# Reading a nanobody interface with ribosomal protein bS20

A lone phenylalanine is the only aromatic residue in our site, a helical surface of leucines, alanines and polar side chains. The target is small ribosomal subunit protein bS20 from Cyanothece sp., and the binder is a nanobody. Every structure and outcome here is computed, with no experimental confirmation.

Target sequence: MANIKSAIKRVEITERNRLHNKSYKSAVKTLTKKYFDAVAAYSASPSNDALQAAQTSLSAAFSKIDKAVKRGVIHRNNGARKKARLARALNRHLANAAS

Starting nanobody: QVQLQESGGGLVQPGGSLRLSCAASGFTVRNAFMRWYRQAPGEEREFVAFIINGTGITNYADSVKGRFTISRDNGKNTLYLQMNSLKPEDTAVYFCVANRPGYPTSWGQGTQVTVSS

This is the structural model for those sequences.
Amino acid sequence: MANIKSAIKRVEITERNRLHNKSYKSAVKTLTKKYFDAVAAYSASPSNDALQAAQTSLSAAFSKIDKAVKRGVIHRNNGARKKARLARALNRHLANAAS
Amino acid sequence: QVQLQESGGGLVQPGGSLRLSCAASGFTVRNAFMRWYRQAPGEEREFVAFIINGTGITNYADSVKGRFTISRDNGKNTLYLQMNSLKPEDTAVYFCVANRPGYPTSWGQGTQVTVSS
């Protein structure tokens, strides 16, 4: 009786954790795409408003990656690699700033 | 009125360190996209580092990564660039730059950094 209840509880926790992890990974993917789209829009039509949109999207993606790392959904080395890729994309478009 | 005033430049030997400061007035550095650029004689201005508004995410040009650190002190409304392990190639005028939504890009007057024996 107690062993069966414990086994059922473990299955329920495992499935909840699997769905939770998938939601975090999906959100990271979505925010990353929005960020790269914002960087592309800035590159095509530079303006301070477009730059602000890219910064906002970068902050949102970093926040979700950091939360995913804190929750154990993404390993910290993988999180660091993802963040480096994001920051590098914006950096590329800042190399020779227009006056 | 927005003003950016750089200081802390000077002559330093290779391998040395300097800390540049950029005192801002007329806006809050935490609320702006803050950057350092540099310009060597006869060259175009080159990106060095940025720190974004709010959260303070930073990034660096590959040529300075691991040697330079951008930071800010919101209490003093000041942006910093800590430059370590300086090389002759780092010789340039260094500019503080601020971007805010709805405003033109703001540039400081620059501070000279010279790395020479």

Numbering runs sequentially along each chain, without an antibody numbering scheme. All mutations are in the binder. Each variant is made from, and compared with, the current lead, initially the starting nanobody.

## 1. I52M + N53P + P104G

Q: Is I52M + N53P + P104G predicted to raise, lower or preserve binding?

A: Lower it. In the binder's CDR2, Ile52 rests against target Gln55, while Asn53 hydrogen-bonds to target Gln52 and, through its backbone, Gln55. Proline has neither a polar side chain nor a backbone NH, which may matter here. CDR3's Pro104 only grazes the target. The variant has no reliable pose, so its contacts are unknown.

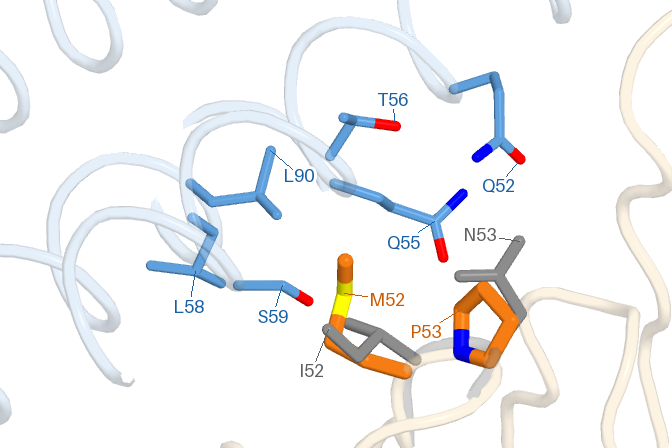
I52M + N53P laid onto the earlier pose near target Gln52 and Gln55, with old side chains gray, new ones orange and target residues blue. Dashes in these pictures mark polar contacts in a single prediction; the discussion ignores those that don't recur across predictions.

## 2. F33S + P101S

Q: If we introduce F33S + P101S, should we expect the binder to improve?

A: No, expect a decline. Phe33 in CDR1 lies against target Leu51, Gln55 and Leu94, and Pro101 in CDR3 meets target Gln52. The variant cannot be placed with confidence. Serine would plausibly leave the leucines uncovered, though losing the rigid proline could also contribute.

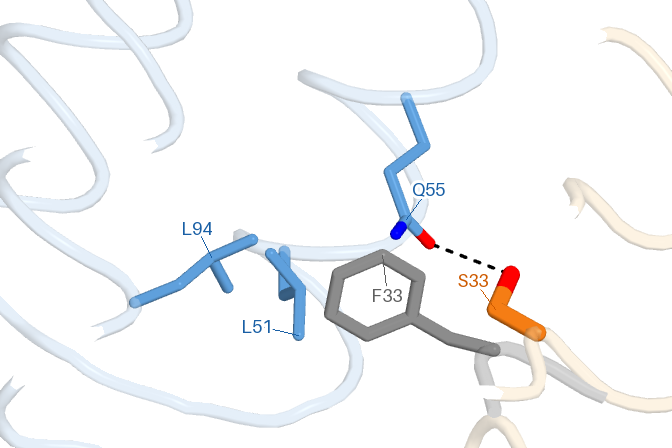
F33S beside target Leu51, Gln55 and Leu94.

## 3. I57R + P101Y + G102F

Q: Does I57R + P101Y + G102F make this a weaker binder in the prediction?

A: Yes, weaker. CDR2's Ile57 contacts target Leu58, Ser59 and Phe62, a largely nonpolar patch that may not welcome arginine's charge. The other mutations put bulky rings into CDR3 near target Gln52 and Asp49. With no dependable pose, we cannot separate these possibilities.

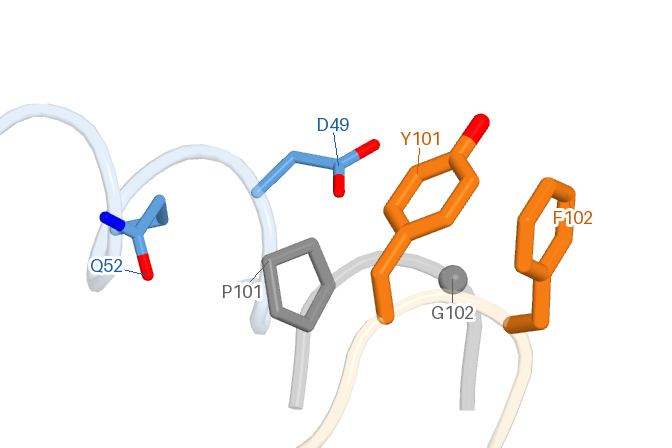
P101Y + G102F laid onto the earlier pose by target Asp49 and Gln52.

## 4. I52F + G102L

Q: Up, down or flat: where does I52F + G102L send predicted binding?

A: Down. The binder's Ile52 already reaches target Gln55, and its Gly102 skims target Asp49. Both replacements are larger, so crowding is a reasonable guess, but the binding mode is unresolved.

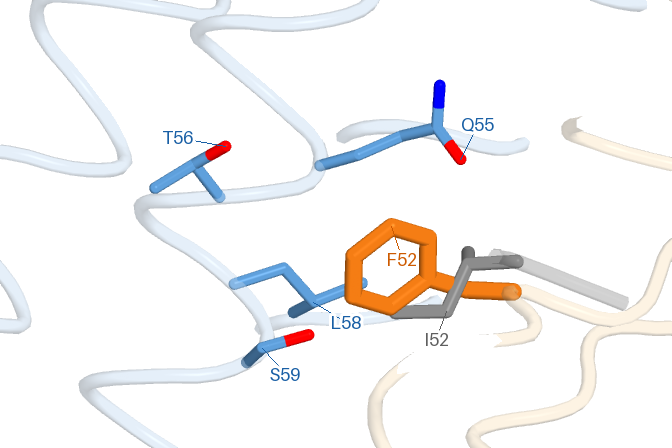
I52F laid onto the earlier pose near target Gln55, Leu58 and Ser59.

## 5. N53S + T55N

Q: Should N53S + T55N raise, lower or preserve modelled binding?

A: Raise it, by a large margin. Ser53 gives up asparagine's hydrogen bond to target Gln52, keeps the backbone bond to target Gln55 and adds a side-chain bond to that same glutamine. The binder's Asn55 bonds to target Ser59, as threonine did, while its Phe50 loses contact with target Asn91.

Compact polar groups seem to suit this stretch of helix, although neither mutation is tested alone. Both carry forward into the current lead.

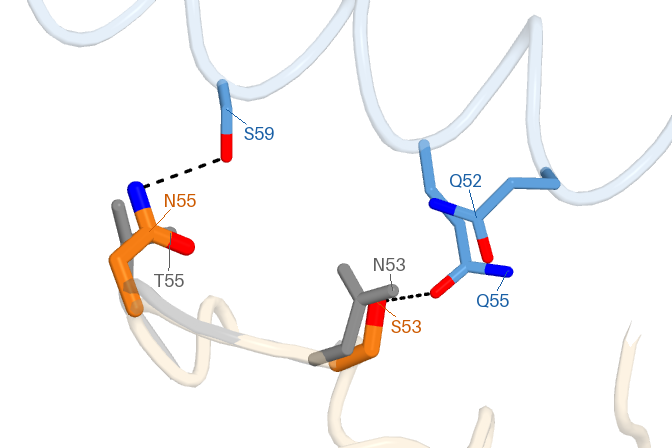
N53S + T55N with target Gln52, Gln55 and Ser59.

## 6. F33Y + I57M

Q: Should we expect an improvement from F33Y + I57M?

A: No, expect a steep decline. The lead's Phe33 touches target Leu51, Gln55, Leu90 and Leu94, where tyrosine's hydroxyl might be hard to accommodate. Methionine replaces the branched Ile57 with a flexible chain beside target Phe62. These substitutions look conservative, yet no convincing pose emerges.

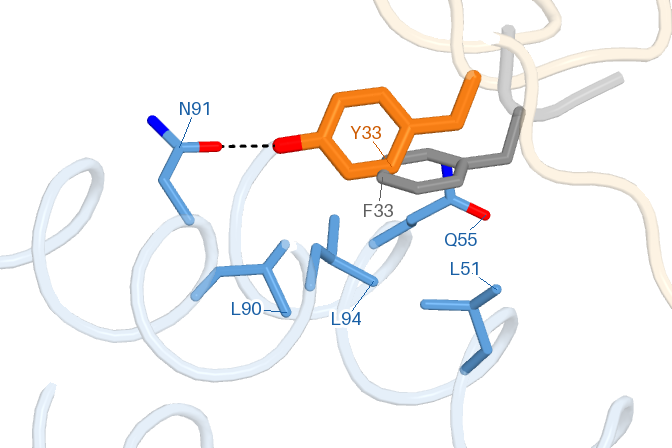
F33Y near target Leu51, Gln55, Leu90 and Leu94.

## 7. R35I + N55L + N99T

Q: Is R35I + N55L + N99T predicted to weaken binding?

A: Yes, greatly. Leucine's side chain cannot reproduce the bond from binder Asn55 to target Ser59, and threonine may not replace the bond from CDR3's Asn99 to target Asn48. CDR1's Arg35, which leans on target Leu94, is shortened too. Lost polar pairing is a possible cause, but the pose is too uncertain to tell.

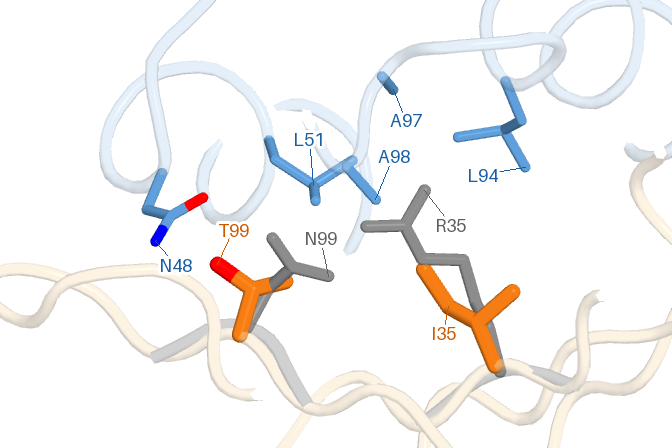
N99T + R35I laid onto the earlier pose near target Asn48, Leu51 and Leu94.

## 8. G54K + P101K + T105N

Q: Does the prediction for G54K + P101K + T105N go up, go down or stay flat?

A: Up. In CDR3, Thr105 only brushes target Asn48, whereas Asn105 hydrogen-bonds to the backbone of target Ala98 and Ser99. Lys101 keeps proline's contact with target Gln52, and CDR2 position 54 has no lasting contact before or after.

Elsewhere, binder Phe50 and Ile52 gain contacts with target Leu58 and Ser59 respectively, and the backbone of binder Asn99 bonds to target Gln52. Some contacts with target Asn48 disappear, as does a potentially repulsive approach between binder Lys65 and target Arg88. The benefit may be spread across these shifts. All three mutations join the current lead.

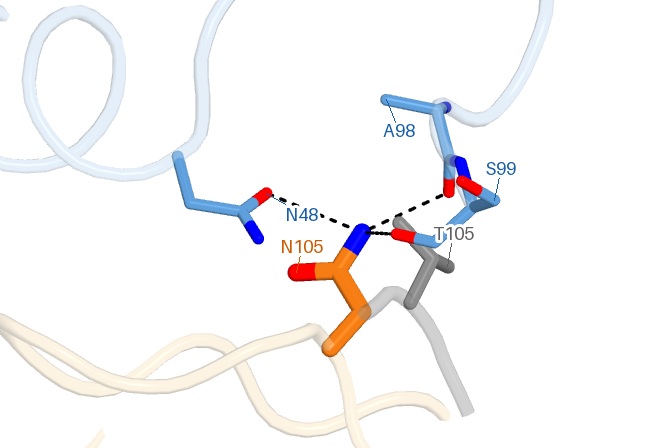
T105N with target Asn48, Ala98 and Ser99.

## 9. K101Y + G102F

Q: Would K101Y + G102F raise, lower or preserve computed binding?

A: Lower it sharply. The lead's Lys101 meets target Gln52, and its Gly102 now makes a backbone hydrogen bond to target Asp49. The variant lacks a trustworthy pose. Glycine allows backbone shapes that other residues resist, so this turn may depend on it, though tyrosine could share the blame.

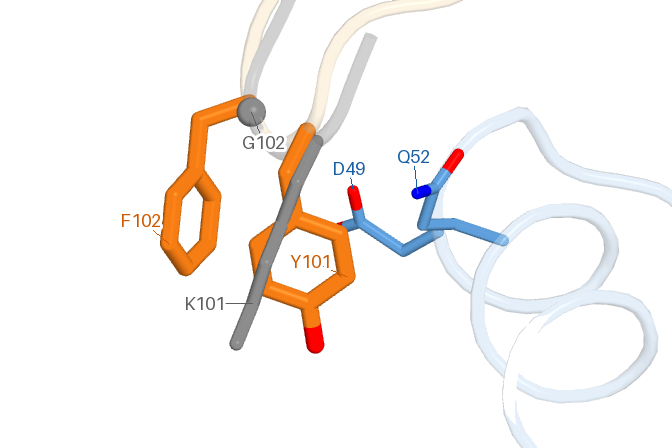
K101Y + G102F beside target Asp49 and Gln52.

## 10. R35H + P104A

Q: With R35H + P104A, should we expect a better binder?

A: No, expect a much poorer one. His35 trades arginine's contact with target Leu94 for a hydrogen bond to target Gln55, while Ala104, like proline, only grazes target Asn48. Binder Phe33 leaves target Leu51 and Leu94 and picks up Gln52. Despite other new contacts, the added hydrogen bond apparently cannot make up for the rearranged hydrophobic packing.

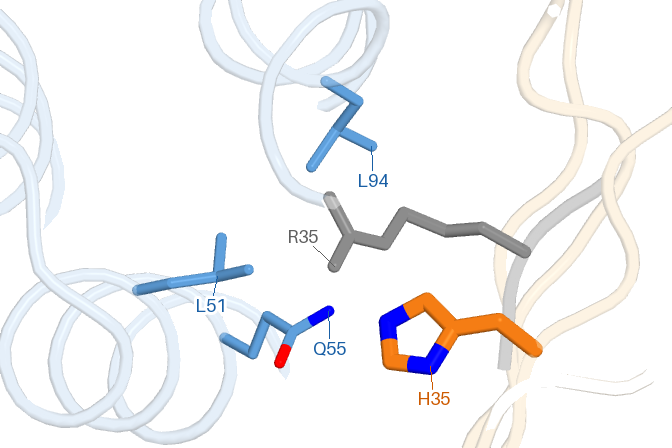
R35H with target Leu51, Gln55 and Leu94.

## 11. N55D + G102P

Q: Does N55D + G102P make for a weaker modelled binder?

A: Yes, far weaker, and without a credible pose. Aspartate adds a charge where the binder's neutral Asn55 bonds to target Ser59. Proline restricts the CDR3 backbone and removes the NH at position 102, whose backbone bonds to target Asp49 in the lead. Either change could be responsible.

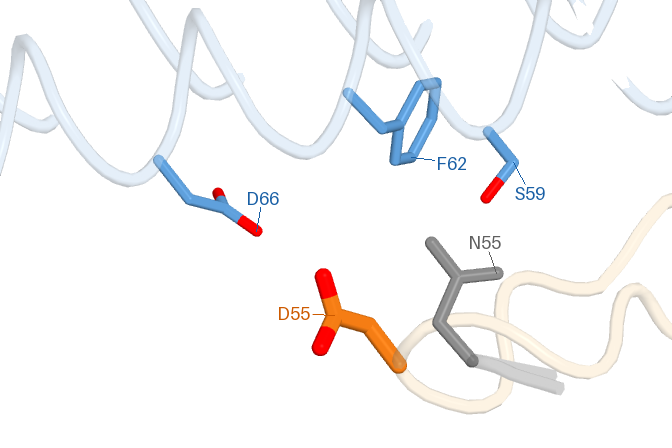
N55D laid onto the earlier pose near target Ser59, Phe62 and Asp66.

## 12. F50L + N59E

Q: Up, down or flat: what is predicted for F50L + N59E?

A: Far down. In CDR2, Phe50 covers target Leu58, Leu90 and Leu94, while Asn59 touches target Ala87 and hydrogen-bonds to Asn91. Leucine offers less surface, and glutamate is longer and charged. Both may fit poorly, but no reliable complex is available to check.

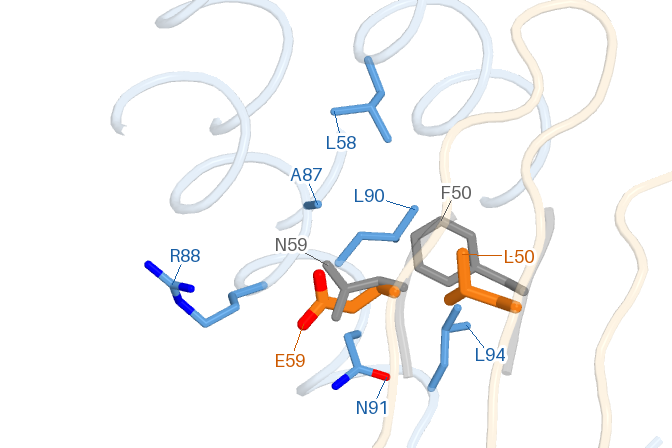
N59E + F50L near target Leu58, Ala87, Leu90, Asn91 and Leu94.

## 13. F50W + I52T

Q: Is F50W + I52T expected to raise, lower or preserve binding?

A: Raise it. Trp50 keeps target Leu58 and Leu90, exchanges Leu94 for Ala87, and hydrogen-bonds to Asn91. Tryptophan's broad ring and NH seem well matched to a hydrophobic patch with a polar rim.

Thr52 replaces isoleucine's packing against target Gln55 and Ser59 with a hydrogen bond to Ser59. Binder Asn99 also shifts its bond to the backbone of target Asn48. The two mutations share the credit and enter the current lead.

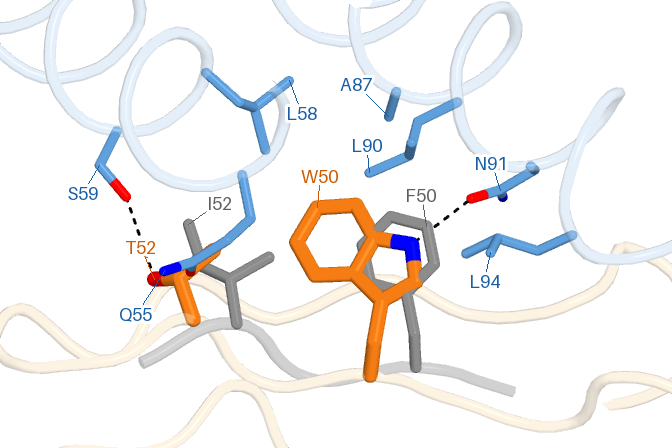
F50W + I52T with target Leu58, Ser59, Ala87, Leu90 and Asn91.

## 14. T52I + N55T + N105T

Q: If we restore three starting residues with T52I + N55T + N105T, should we expect improvement?

A: No, expect a decline. Binder positions 52 and 55 both lose their hydrogen bonds to target Ser59: Ile52 rests against target Gln55, and Thr55 scarcely reaches the serine. Binder Ser53 loses its bonds to target Gln55 as well. The lead's Asn105 now bonds to target Asn48, and threonine keeps that link, so the disrupted CDR2 network is the likelier cause.

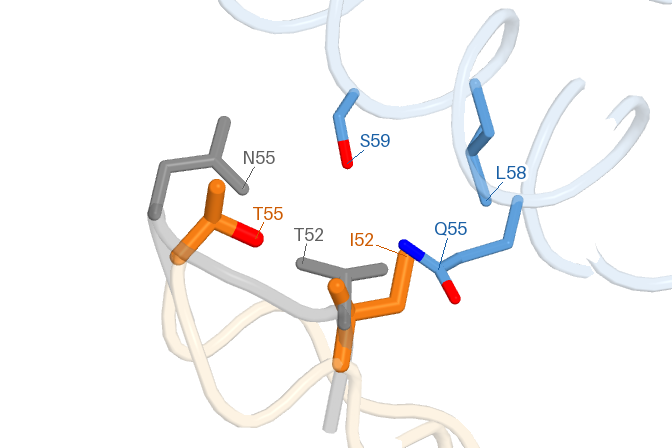
T52I + N55T beside target Gln55, Leu58 and Ser59.

## 15. N99Y + G102T

Q: Should N99Y + G102T leave us with a weaker binder?

A: Yes, a much weaker one is predicted. Tyr99 still touches target Leu51 but loses asparagine's hydrogen bonds to target Asn48 and Gln52. Thr102 loses glycine's backbone bond to target Asp49, and binder Thr52 lets go of target Ser59. Contacts gained elsewhere, including a backbone bond from binder Arg100 to target Asn48, seem too little to compensate.

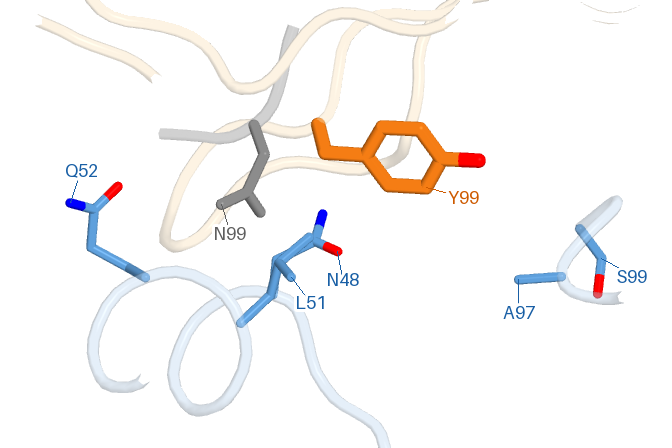
N99Y with target Asn48, Leu51 and Gln52.

## 16. W50Q + I57L + N99Y

Q: Does W50Q + I57L + N99Y move computed binding up, down or not at all?

A: Down, a long way. Glutamine can hydrogen-bond but lacks the ring that Trp50 lays across target Leu58, Ala87 and Leu90. Leucine alters the branching of Ile57 beside target Ser59 and Phe62, and tyrosine again displaces the binder's Asn99. The pose is unresolved, and any of these could contribute.

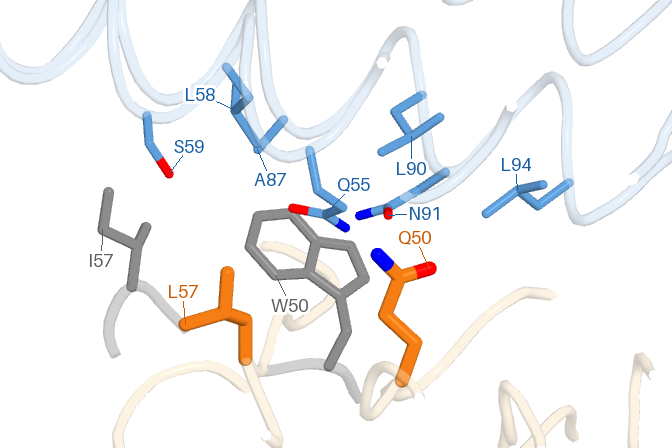
W50Q + I57L near target Leu58, Ser59, Ala87, Leu90 and Asn91.

## 17. S53H + N59R

Q: Is S53H + N59R predicted to raise, lower or preserve binding?

A: Lower it substantially. His53 keeps the backbone bond to target Gln55 but swaps serine's side-chain bond there for one to target Gln52, echoing the starting asparagine. Arg59 still touches target Ala87 but loses the bond to Asn91. Binder Thr52 also loses its bond to target Ser59, and framework Phe47 leaves target Leu94. The larger side chains may push CDR2 out of register.

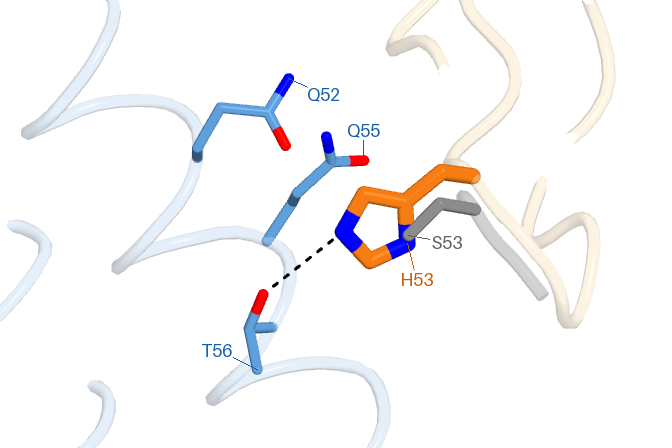
S53H with target Gln52, Gln55 and Thr56.

## What the target wants

The best design is variant 13, carrying F50W + I52T + N53S + G54K + T55N + P101K + T105N. Its modelled interface is confident, and it is predicted to bind far better than the starting nanobody.

Final sequence: QVQLQESGGGLVQPGGSLRLSCAASGFTVRNAFMRWYRQAPGEEREFVAWITSKNGITNYADSVKGRFTISRDNGKNTLYLQMNSLKPEDTAVYFCVANRKGYPNSWGQGTQVTVSS

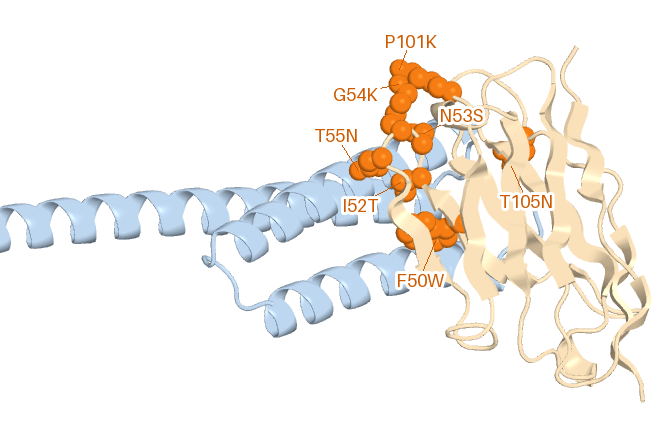
The whole final complex, with the target pale blue, the binder pale orange and the changed side chains as orange spheres.

Every variant combines mutations, so preferences at single positions remain inferences.

The predictions favor a hydrophobic center. Binder Trp50 covers target Leu58 and Leu90, Phe33 meets target Leu51, and the branched Ile57 meets target Phe62. The framework adds Phe47 against target Leu94 and Ala95, with hydrogen bonds from Tyr37 to the target's Leu94 backbone and from the Tyr60 backbone to target Asn91.

Around that center, they favor compact, neutral polar side chains. In CDR2, Thr52 and Asn55 pair with target Ser59, Ser53 with target Gln55, and Asn59 with target Asn91. In CDR3, Asn99 links target Asn48 and Gln52, the Gly102 backbone reaches target Asp49, and Asn105 and the Tyr103 backbone hold target Asn48. Lysines are accommodated at binder positions 54 and 101.

The predictions argue against smaller side chains at binder position 50, extra bulk at 52 and 53, and charge at 55, 57 or 59. They also argue against replacing the binder's Phe33, Arg35, Ile57, Asn99 or Gly102, since every variant that does so fares worse.